The target is a thioredoxin-like protein from a caecilian (Gymnophiona), or possibly one domain of it: MVVREITSEEMFHQVLMMSYGTPVIAIFKASWCGACNSIIPYFHDLSNQFNGFLFLEIDVNKVQVLFDSFGIGLYPTFILFKGGYKRSEFNGADPSRLQAEIENLNNY

The starting binder is a nanobody, numbered sequentially along its chain: EVQLVESGGGLVQAGGSLRLSCAASGSISGFIFMGWYRQAPGKQRVVVASISGSGSTTYSNSVKGRFTISRDNAKNTVYLQMNSLKPEDTAVYYCWLIDPDYNVYWGQGTQVTVSS

Computed backbone of the complex, before any changes:
Amino acid sequence: MVVREITSEEMFHQVLMMSYGTPVIAIFKASWCGACNSIIPYFHDLSNQFNGFLFLEIDVNKVQVLFDSFGIGLYPTFILFKGGYKRSEFNGADPSRLQAEIENLNNY
Amino acid sequence: EVQLVESGGGLVQAGGSLRLSCAASGSISGFIFMGWYRQAPGKQRVVVASISGSGSTTYSNSVKGRFTISRDNAKNTVYLQMNSLKPEDTAVYYCWLIDPDYNVYWGQGTQVTVSS
């Protein structure tokens, strides 16, 4: 599965609508963030392992309005959606937690 | 829990008009985005029109000038006025809503059939 870059707030809203039953995991990141850069390769690897999930990258330098909307002040922050609901939100570059949260999304 | 109920679909001759309604009920605190999409048999979903909580509207190119989205905030209801209908507008029309917490809700759909 290819990670999709979100380039506007409108695109994000439409992706959420189109996801319907597809689990969605979004990373809120910045290009200057060392912790983000350390986990992003693993985020991409997970997108290949979890083919039924929609993986999104959201960069503060490109779509700051979404960071404001979600109140994001820590990088990286991950937000997981399924069935139209936000199911999980957490921060930090923790590969084990990221994988566990993705696996738990199937329980919704 | 939020529920979306569409109404106003039906059979109409080409050139005619229909007005769809989508009422949101339940534990709703408002919306940041509502819209309509449609799905014809064997085809993918296509966004038709949307309206933000501030009232800004967008339309797909295929419906611009023919369809109008509007809302009644007091009733948490959005409308789609469909004029100059064409057979290619035949589809199941669904509404969706995104609330301030970014929960997404989808309606069950209403059939619109436009005969030539």
């Amino acid at each position: 599965m290819v990670v999709r870059e979100i380039t506007s707030e409108e695109m994000f809203h439409q992706v959420l609508m189109m996801s319907y039953g597809t689990p969605v995991i979004a990373i809120f990141k910045a290009s200057w963030c060392g912790a983000c850069n350390s986990i992003i390769p693993y985020f991409h690897d997970l997108s290949n392992q979890f083919n039924g999930f929609l993986f999104l990258e959201i960069d503060v330098n490109k779509v700051q309005v979404l960071f404001d909307s979600f109140g994001i002040g820590l990088y990286p922050t991950f937000i997981l959606f399924k069935g139209g609901y936000k199911r999980s939100e957490f921060n930090g570059a923790d590969p084990s937690r990221l994988q566990a949260e993705i696996e738990n999304l199937n329980n919704y | 829990e939020v529920q979306l109920v569409e109404s106003g679909g039906g059979l109409v001759q080409a050139g005619g008009s229909l007005r769809l309604s989508c009422a949101a009920s339940g534990s709703i605190s408002g919306f940041i985005f509502m819209g309509w999409y449609r799905q014809a048999p064997g085809k993918q979903r296509v966004v038709v029109a949307s309206i933000s909580g501030s009232g800004s509207t967008t339309y797909s190119n295929s419906v611009k000038g023919r369809f109008t989205i509007s809302r009644d905030n007091a009733k948490n209801t959005v409308y789609l006025q469909m004029n100059s209908l064409k057979p290619e507008d035949t589809a199941v029309y669904y509404c969706w809503l995104i609330d301030p917490d970014y929960n997404v809700y989808w309606g069950q759909g209403t059939q619109v059939t436009v005969s030539s």

The site spans a helical stretch of the target from E9 to M18, the loop residue Y20, a second helical patch at L66, S69 and F70, and a strand-and-loop region at F81, G84, Y85 and K86. The nanobody meets it with CDR1, CDR3 and part of its framework. Nothing here is measured: the structures are computed, and every effect on binding is a judgment drawn from how a structure predictor rates the interface.

## Round 1: I32Q, F33R and Y102W

What happens if the binder takes I32Q and F33R in CDR1, together with Y102W in CDR3? It comes out ahead in the prediction, and all three mutations are kept.

Q32 hydrogen-bonds to the target's H13, which isoleucine only grazed, and R33 adds a hydrogen bond to the packing that phenylalanine had there. W102 retains tyrosine's contacts with the target's F12 and F70 and a hydrogen bond to S69, while reaching H13, L16 and L66. A larger ring plausibly suits this mostly hydrophobic patch, though the credit cannot be divided.

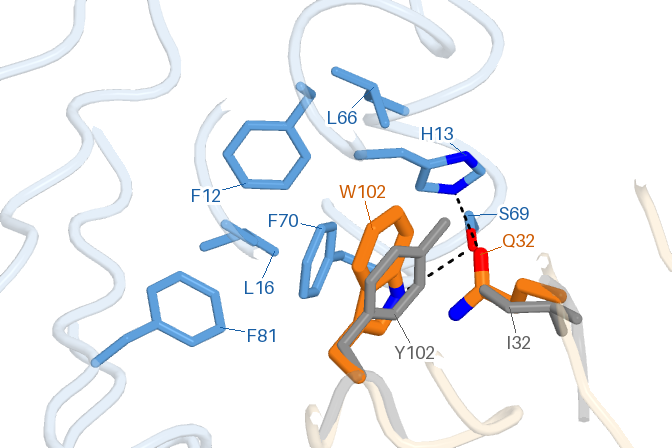
Y102W and I32Q near the target's F12, H13, S69 and F70, with old side chains gray, new ones orange and target residues blue. Only one of the repeated predictions is pictured each time, with dashes for its possible hydrogen bonds; the discussion ignores those that don't recur across predictions.

## Round 2: R33H, N103I and Y105L

How does R33H fare alongside N103I and Y105L in CDR3? Predicted affinity is far lower than for the best design so far.

No reliable binding pose emerges, so there are no new contacts to read. The binder gives up R33, which bonded to the target's H13, and N103, which lay against Y85; Y105 only brushed Y85. Any of the three could be responsible.

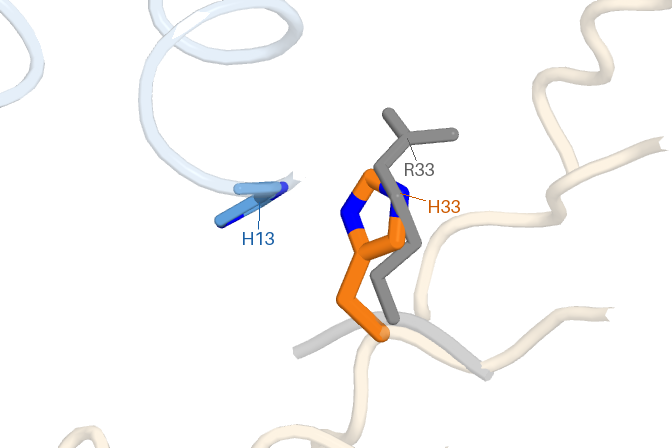
R33H laid onto the earlier design's pose, beside the target's H13.

## Round 3: T58P

What about a proline in CDR2, T58P? Predicted affinity is higher, and the mutation carries forward.

Both threonine and proline rest against the target's E10, so the contacts don't explain the gain. Proline restricts the backbone and may steady this part of the binder.

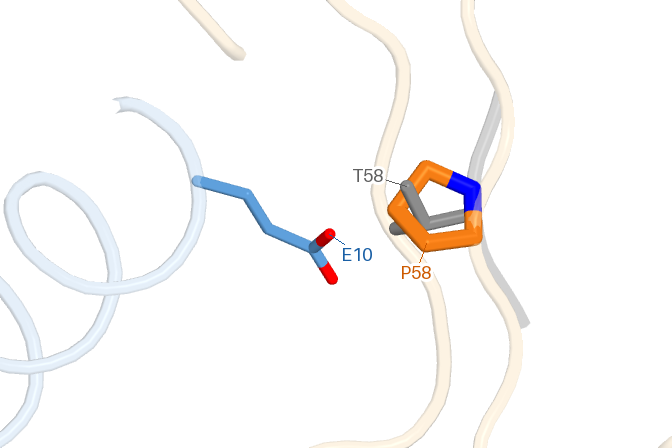
T58P beside the target's E10.

## Round 4: N103M and V104G

Suppose CDR3 takes N103M and V104G? The pair falls far behind in the prediction, with no trustworthy pose.

In the best design so far, N103 lies against the target's Y85, while V104 touches G84 and shares a backbone hydrogen bond with it. Glycine could still make that bond, but its flexibility may loosen the segment. The methionine could equally be at fault.

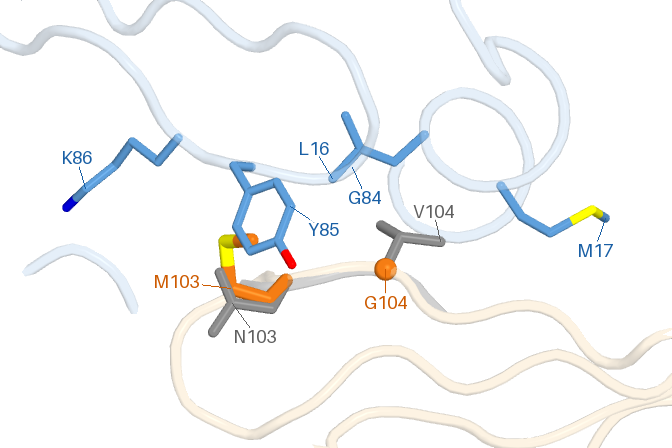
V104G and N103M laid onto the earlier design's pose, near the target's G84, Y85 and K86.

## Round 5: R33Y, W102Y and V104N

Where do R33Y, W102Y and V104N leave the binder? They leave it far behind in the prediction, without a dependable pose.

Three contact points change together. R33 by now touches the target's E10 as well as H13, W102 covers the patch around F12 and F70, and V104 sits against G84. A smaller ring and a polar replacement for valine may weaken packing, but no mutation can be singled out.

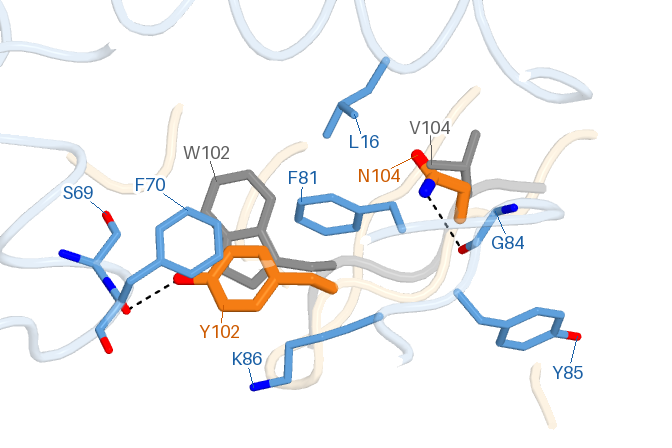
W102Y and V104N near the target's L16, F70 and G84.

## Round 6: I98Y

What does I98Y, in CDR3, do by itself? Predicted affinity is much lower, and the binder finds no convincing pose.

I98 sits against the target's H13, which R33 and W102 also touch. The likely reading is that this crowded spot has room for a branched aliphatic side chain but not for tyrosine's long ring.

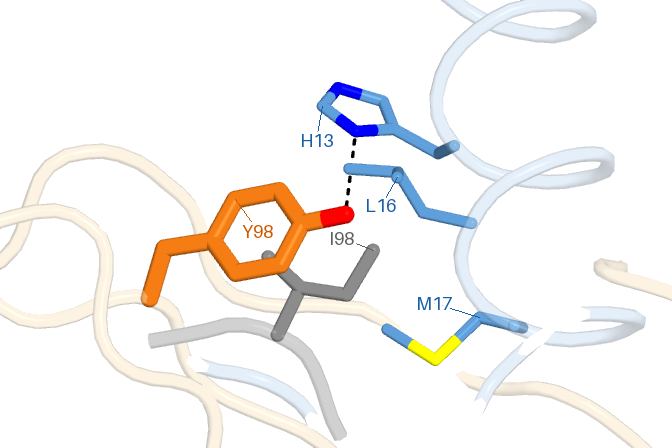
I98Y near the target's H13, L16 and M17.

## Round 7: D99N and Y105L

And D99N with Y105L, both in CDR3? This design comes out ahead in the prediction and becomes the best so far.

Position 99 has no lasting target contact before or after, and L105 drops tyrosine's faint touch on the target's Y85. The other changes are indirect: the binder's I98 reaches L16, W102 reaches K86, and N103 hydrogen-bonds to the K86 backbone, while W106 stops packing against M17. Perhaps the loop settles differently. The result also suggests that Y105L was not the main problem in round 2.

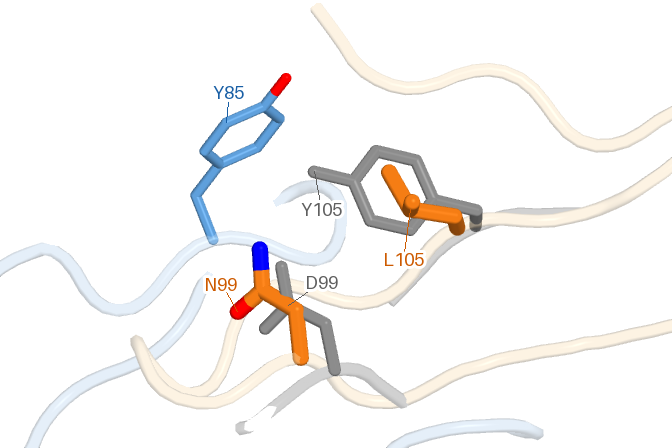
Y105L and D99N, with the target's Y85.

## Round 8: P100K

What follows when a CDR3 proline becomes lysine, P100K? Predicted affinity is higher, so K100 stays.

Neither residue holds a contact with the target. Elsewhere, the binder's W106 regains its packing on M17, and N103 loses its bond to the K86 backbone. A freer loop or the added positive charge might help, but the contacts don't settle the matter.

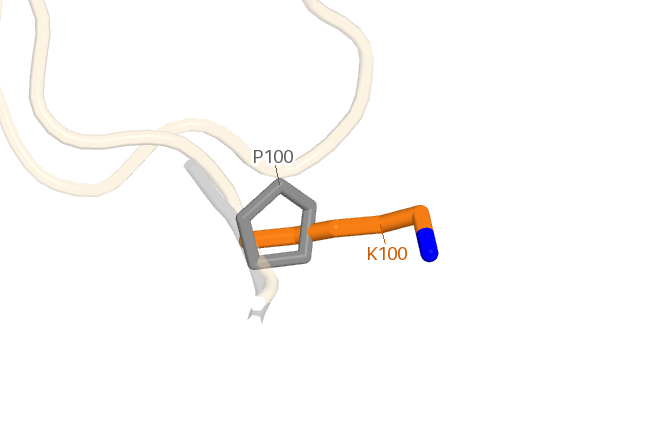
P100K, with no target residue close enough to be drawn.

## Round 9: W96I, I98V and N103S

How does CDR3 respond to W96I, I98V and N103S? The variant lands far behind in the prediction, and its placement on the target is uncertain.

W96 lay against the target's M17, I98 against H13 and N103 against Y85. Each replacement is smaller, so together they may leave gaps across the interface, although their separate effects are unknown.

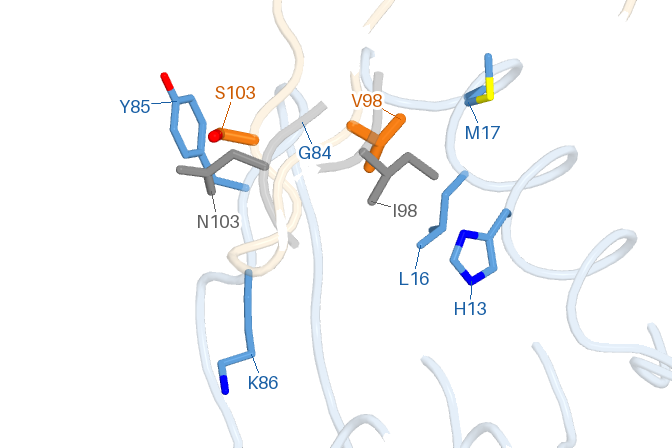
N103S and I98V near the target's H13, M17 and Y85.

## Round 10: N103W

What if that CDR3 asparagine becomes tryptophan, N103W? Predicted affinity is far lower.

Tryptophan still leans on the target's Y85, and the binder's framework residue V47 even gains a contact with M18, so the contacts don't account for the drop. Isoleucine, methionine and serine at 103 also appeared in poorly rated designs, always with other mutations. Asparagine's particular size and polarity may suit this spot.

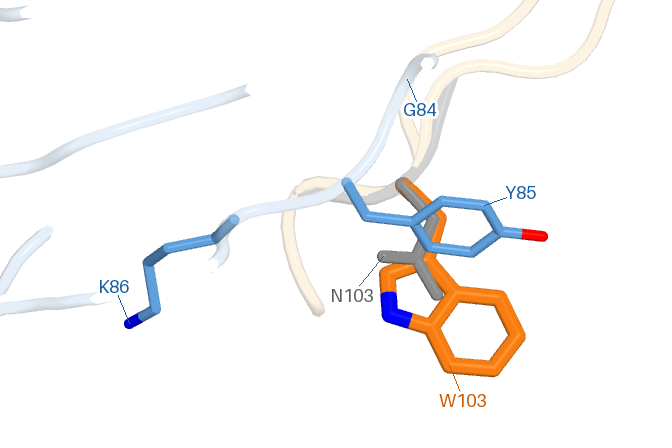
N103W beside the target's G84, Y85 and K86.

## Round 11: R33I, W96H and I98L

Now consider R33I with W96H and I98L: what results? The design is far behind in the prediction and has no credible pose.

Isoleucine cannot supply R33's side-chain hydrogen bond to the target's H13. Histidine offers M17 a smaller, more polar ring than W96 did, and leucine changes the shape that meets H13. Any or all of these could matter.

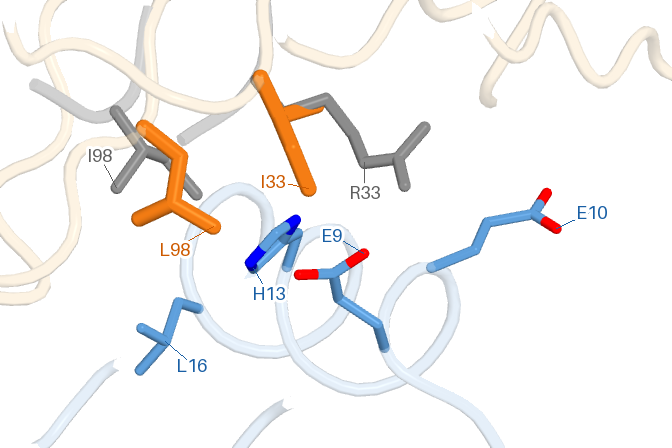
R33I and I98L laid onto the earlier design's pose, near the target's E10, H13 and L16.

## Round 12: R33N

What does R33N do alone in CDR1? Predicted affinity is much lower.

Asparagine still touches and hydrogen-bonds to the target's H13, and the binder's N103 recovers its bond to the K86 backbone. What disappears is the contact with E10. Bonding to H13 therefore seems insufficient; arginine probably contributes through its reach and its positive charge near that glutamate.

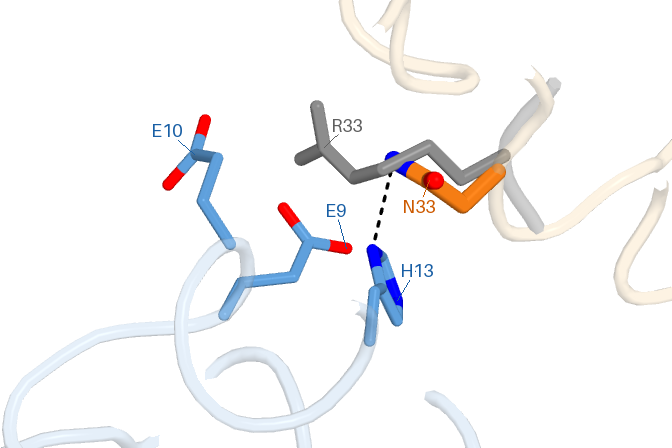
R33N near the target's E9, E10 and H13.

## Round 13: R33Y

How about R33Y, this time on its own? It trails far behind in the prediction, with no reliable pose.

Tyrosine is large and can hydrogen-bond, but it is rigid and neutral, which may make it a poor stand-in for arginine between the target's E10 and H13. This mutation alone could have accounted for round 5.

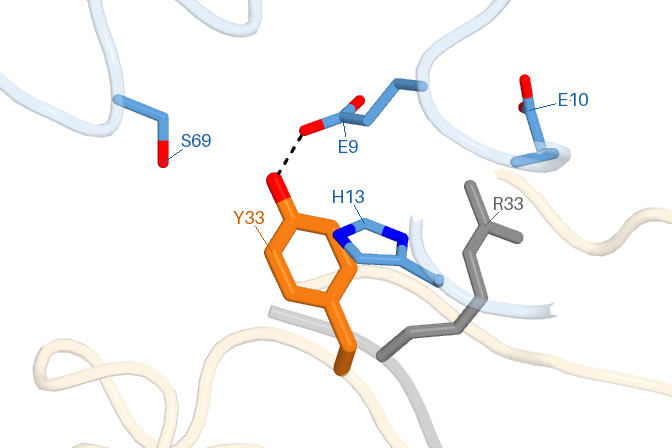
R33Y near the target's E9, E10, H13 and S69.

## Round 14: Q32R and L105Y

What comes of pairing Q32R with L105Y, which restores the original tyrosine? Predicted affinity is lower, though less sharply than in the preceding round.

Q32 by now only skims the target's H13 and S69, and arginine does the same. Y105 recovers its light touch on Y85. These marginal contacts don't explain the decline, and neither mutation is isolated.

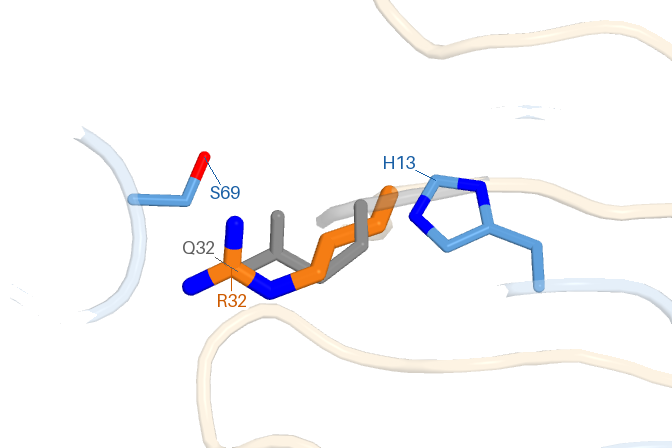
Q32R near the target's H13 and S69.

## Round 15: Q32R, R33E and W102Y

What happens with Q32R, R33E and W102Y together? The combination comes out far behind in the prediction.

R32 and Y102 hydrogen-bond to the target's S69, and E33 to H13. But E33 puts a negative charge close to the target's E10, Y102 lacks tryptophan's contacts with H13 and L16, and the binder's V47 leaves Q14. Repulsion and reduced packing plausibly outweigh the hydrogen bonds.

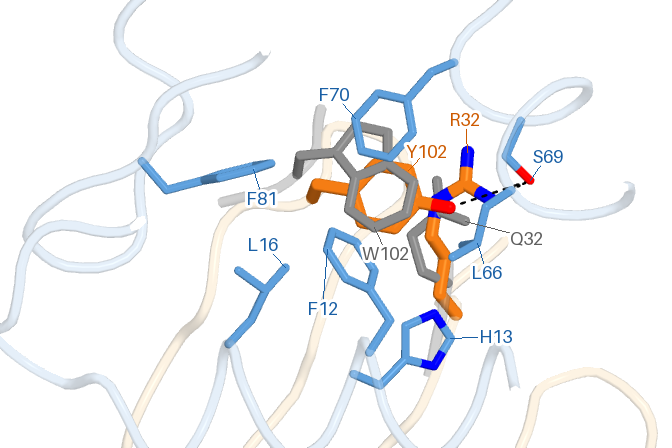
W102Y and Q32R near the target's F12, H13, L16, S69 and F70.

## Round 16: R33L

And a hydrophobic side chain in CDR1, R33L? Predicted affinity is far lower, and no pose can be trusted.

Leucine can pack, but it offers neither a hydrogen bond to the target's H13 nor a charge to complement E10. This fits the inference that position 33 needs a long, positive side chain.

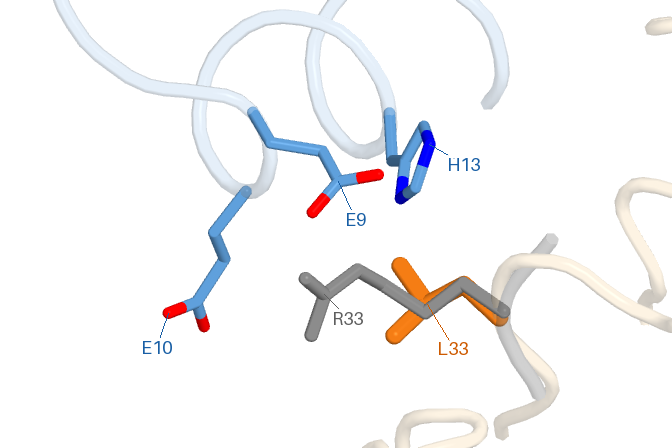
R33L near the target's E9, E10 and H13.

## Round 17: W102R

What does W102R do to CDR3? It puts the design far behind in the prediction, without a convincing pose.

W102 spreads across the target's F12, H13, L16, S69 and F70. Arginine has comparable reach, but would presumably bring a charge into a largely nonpolar patch while removing the broad ring that covers it.

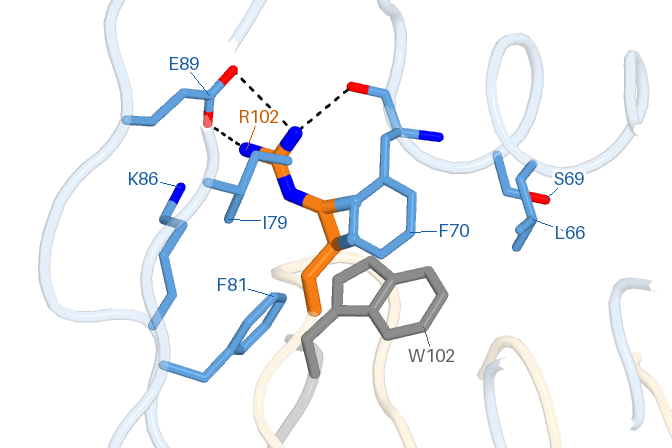
W102R near the target's L66, S69, F70 and K86.

## What this target wants

The best design overall is the one from round 8, carrying I32Q, F33R, T58P, D99N, P100K, Y102W and Y105L. It has a confidently modelled interface and comes out far ahead of the start in the prediction.

Its sequence is: EVQLVESGGGLVQAGGSLRLSCAASGSISGFQRMGWYRQAPGKQRVVVASISGSGSTPYSNSVKGRFTISRDNAKNTVYLQMNSLKPEDTAVYYCWLINKDWNVLWGQGTQVTVSS

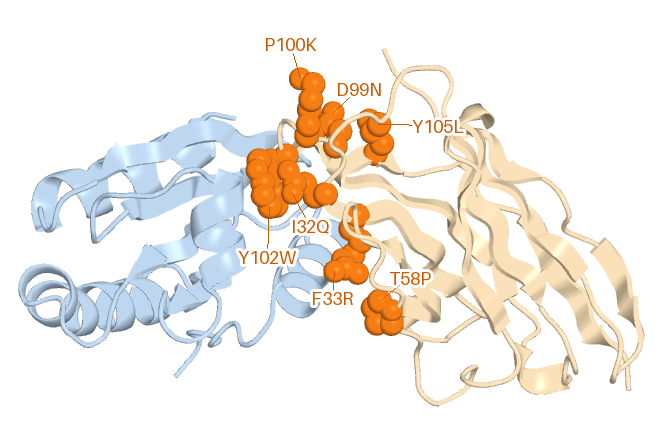
The final complex, with the target pale blue, the binder pale orange and side chains that differ from the start as orange spheres.

The predictions favor arginine at binder position 33, spanning the target's E10 and H13, and tryptophan at 102, covering F12, L16 and F70. They favor keeping I98 against H13 and N103 against Y85. The target's M17 is met by the binder's Y37, W96, V104 and W106, with backbone hydrogen bonding between V104 and G84 and a bond from W106 to the M17 backbone. These look worth preserving, though none of the four was changed alone.

At the margins, the predictions favor P58 beside the target's E10, K100, and the pair N99 and L105, for reasons the contacts leave open. They argue against neutral or acidic replacements for R33, a large ring at 98 or 103, and arginine at 102.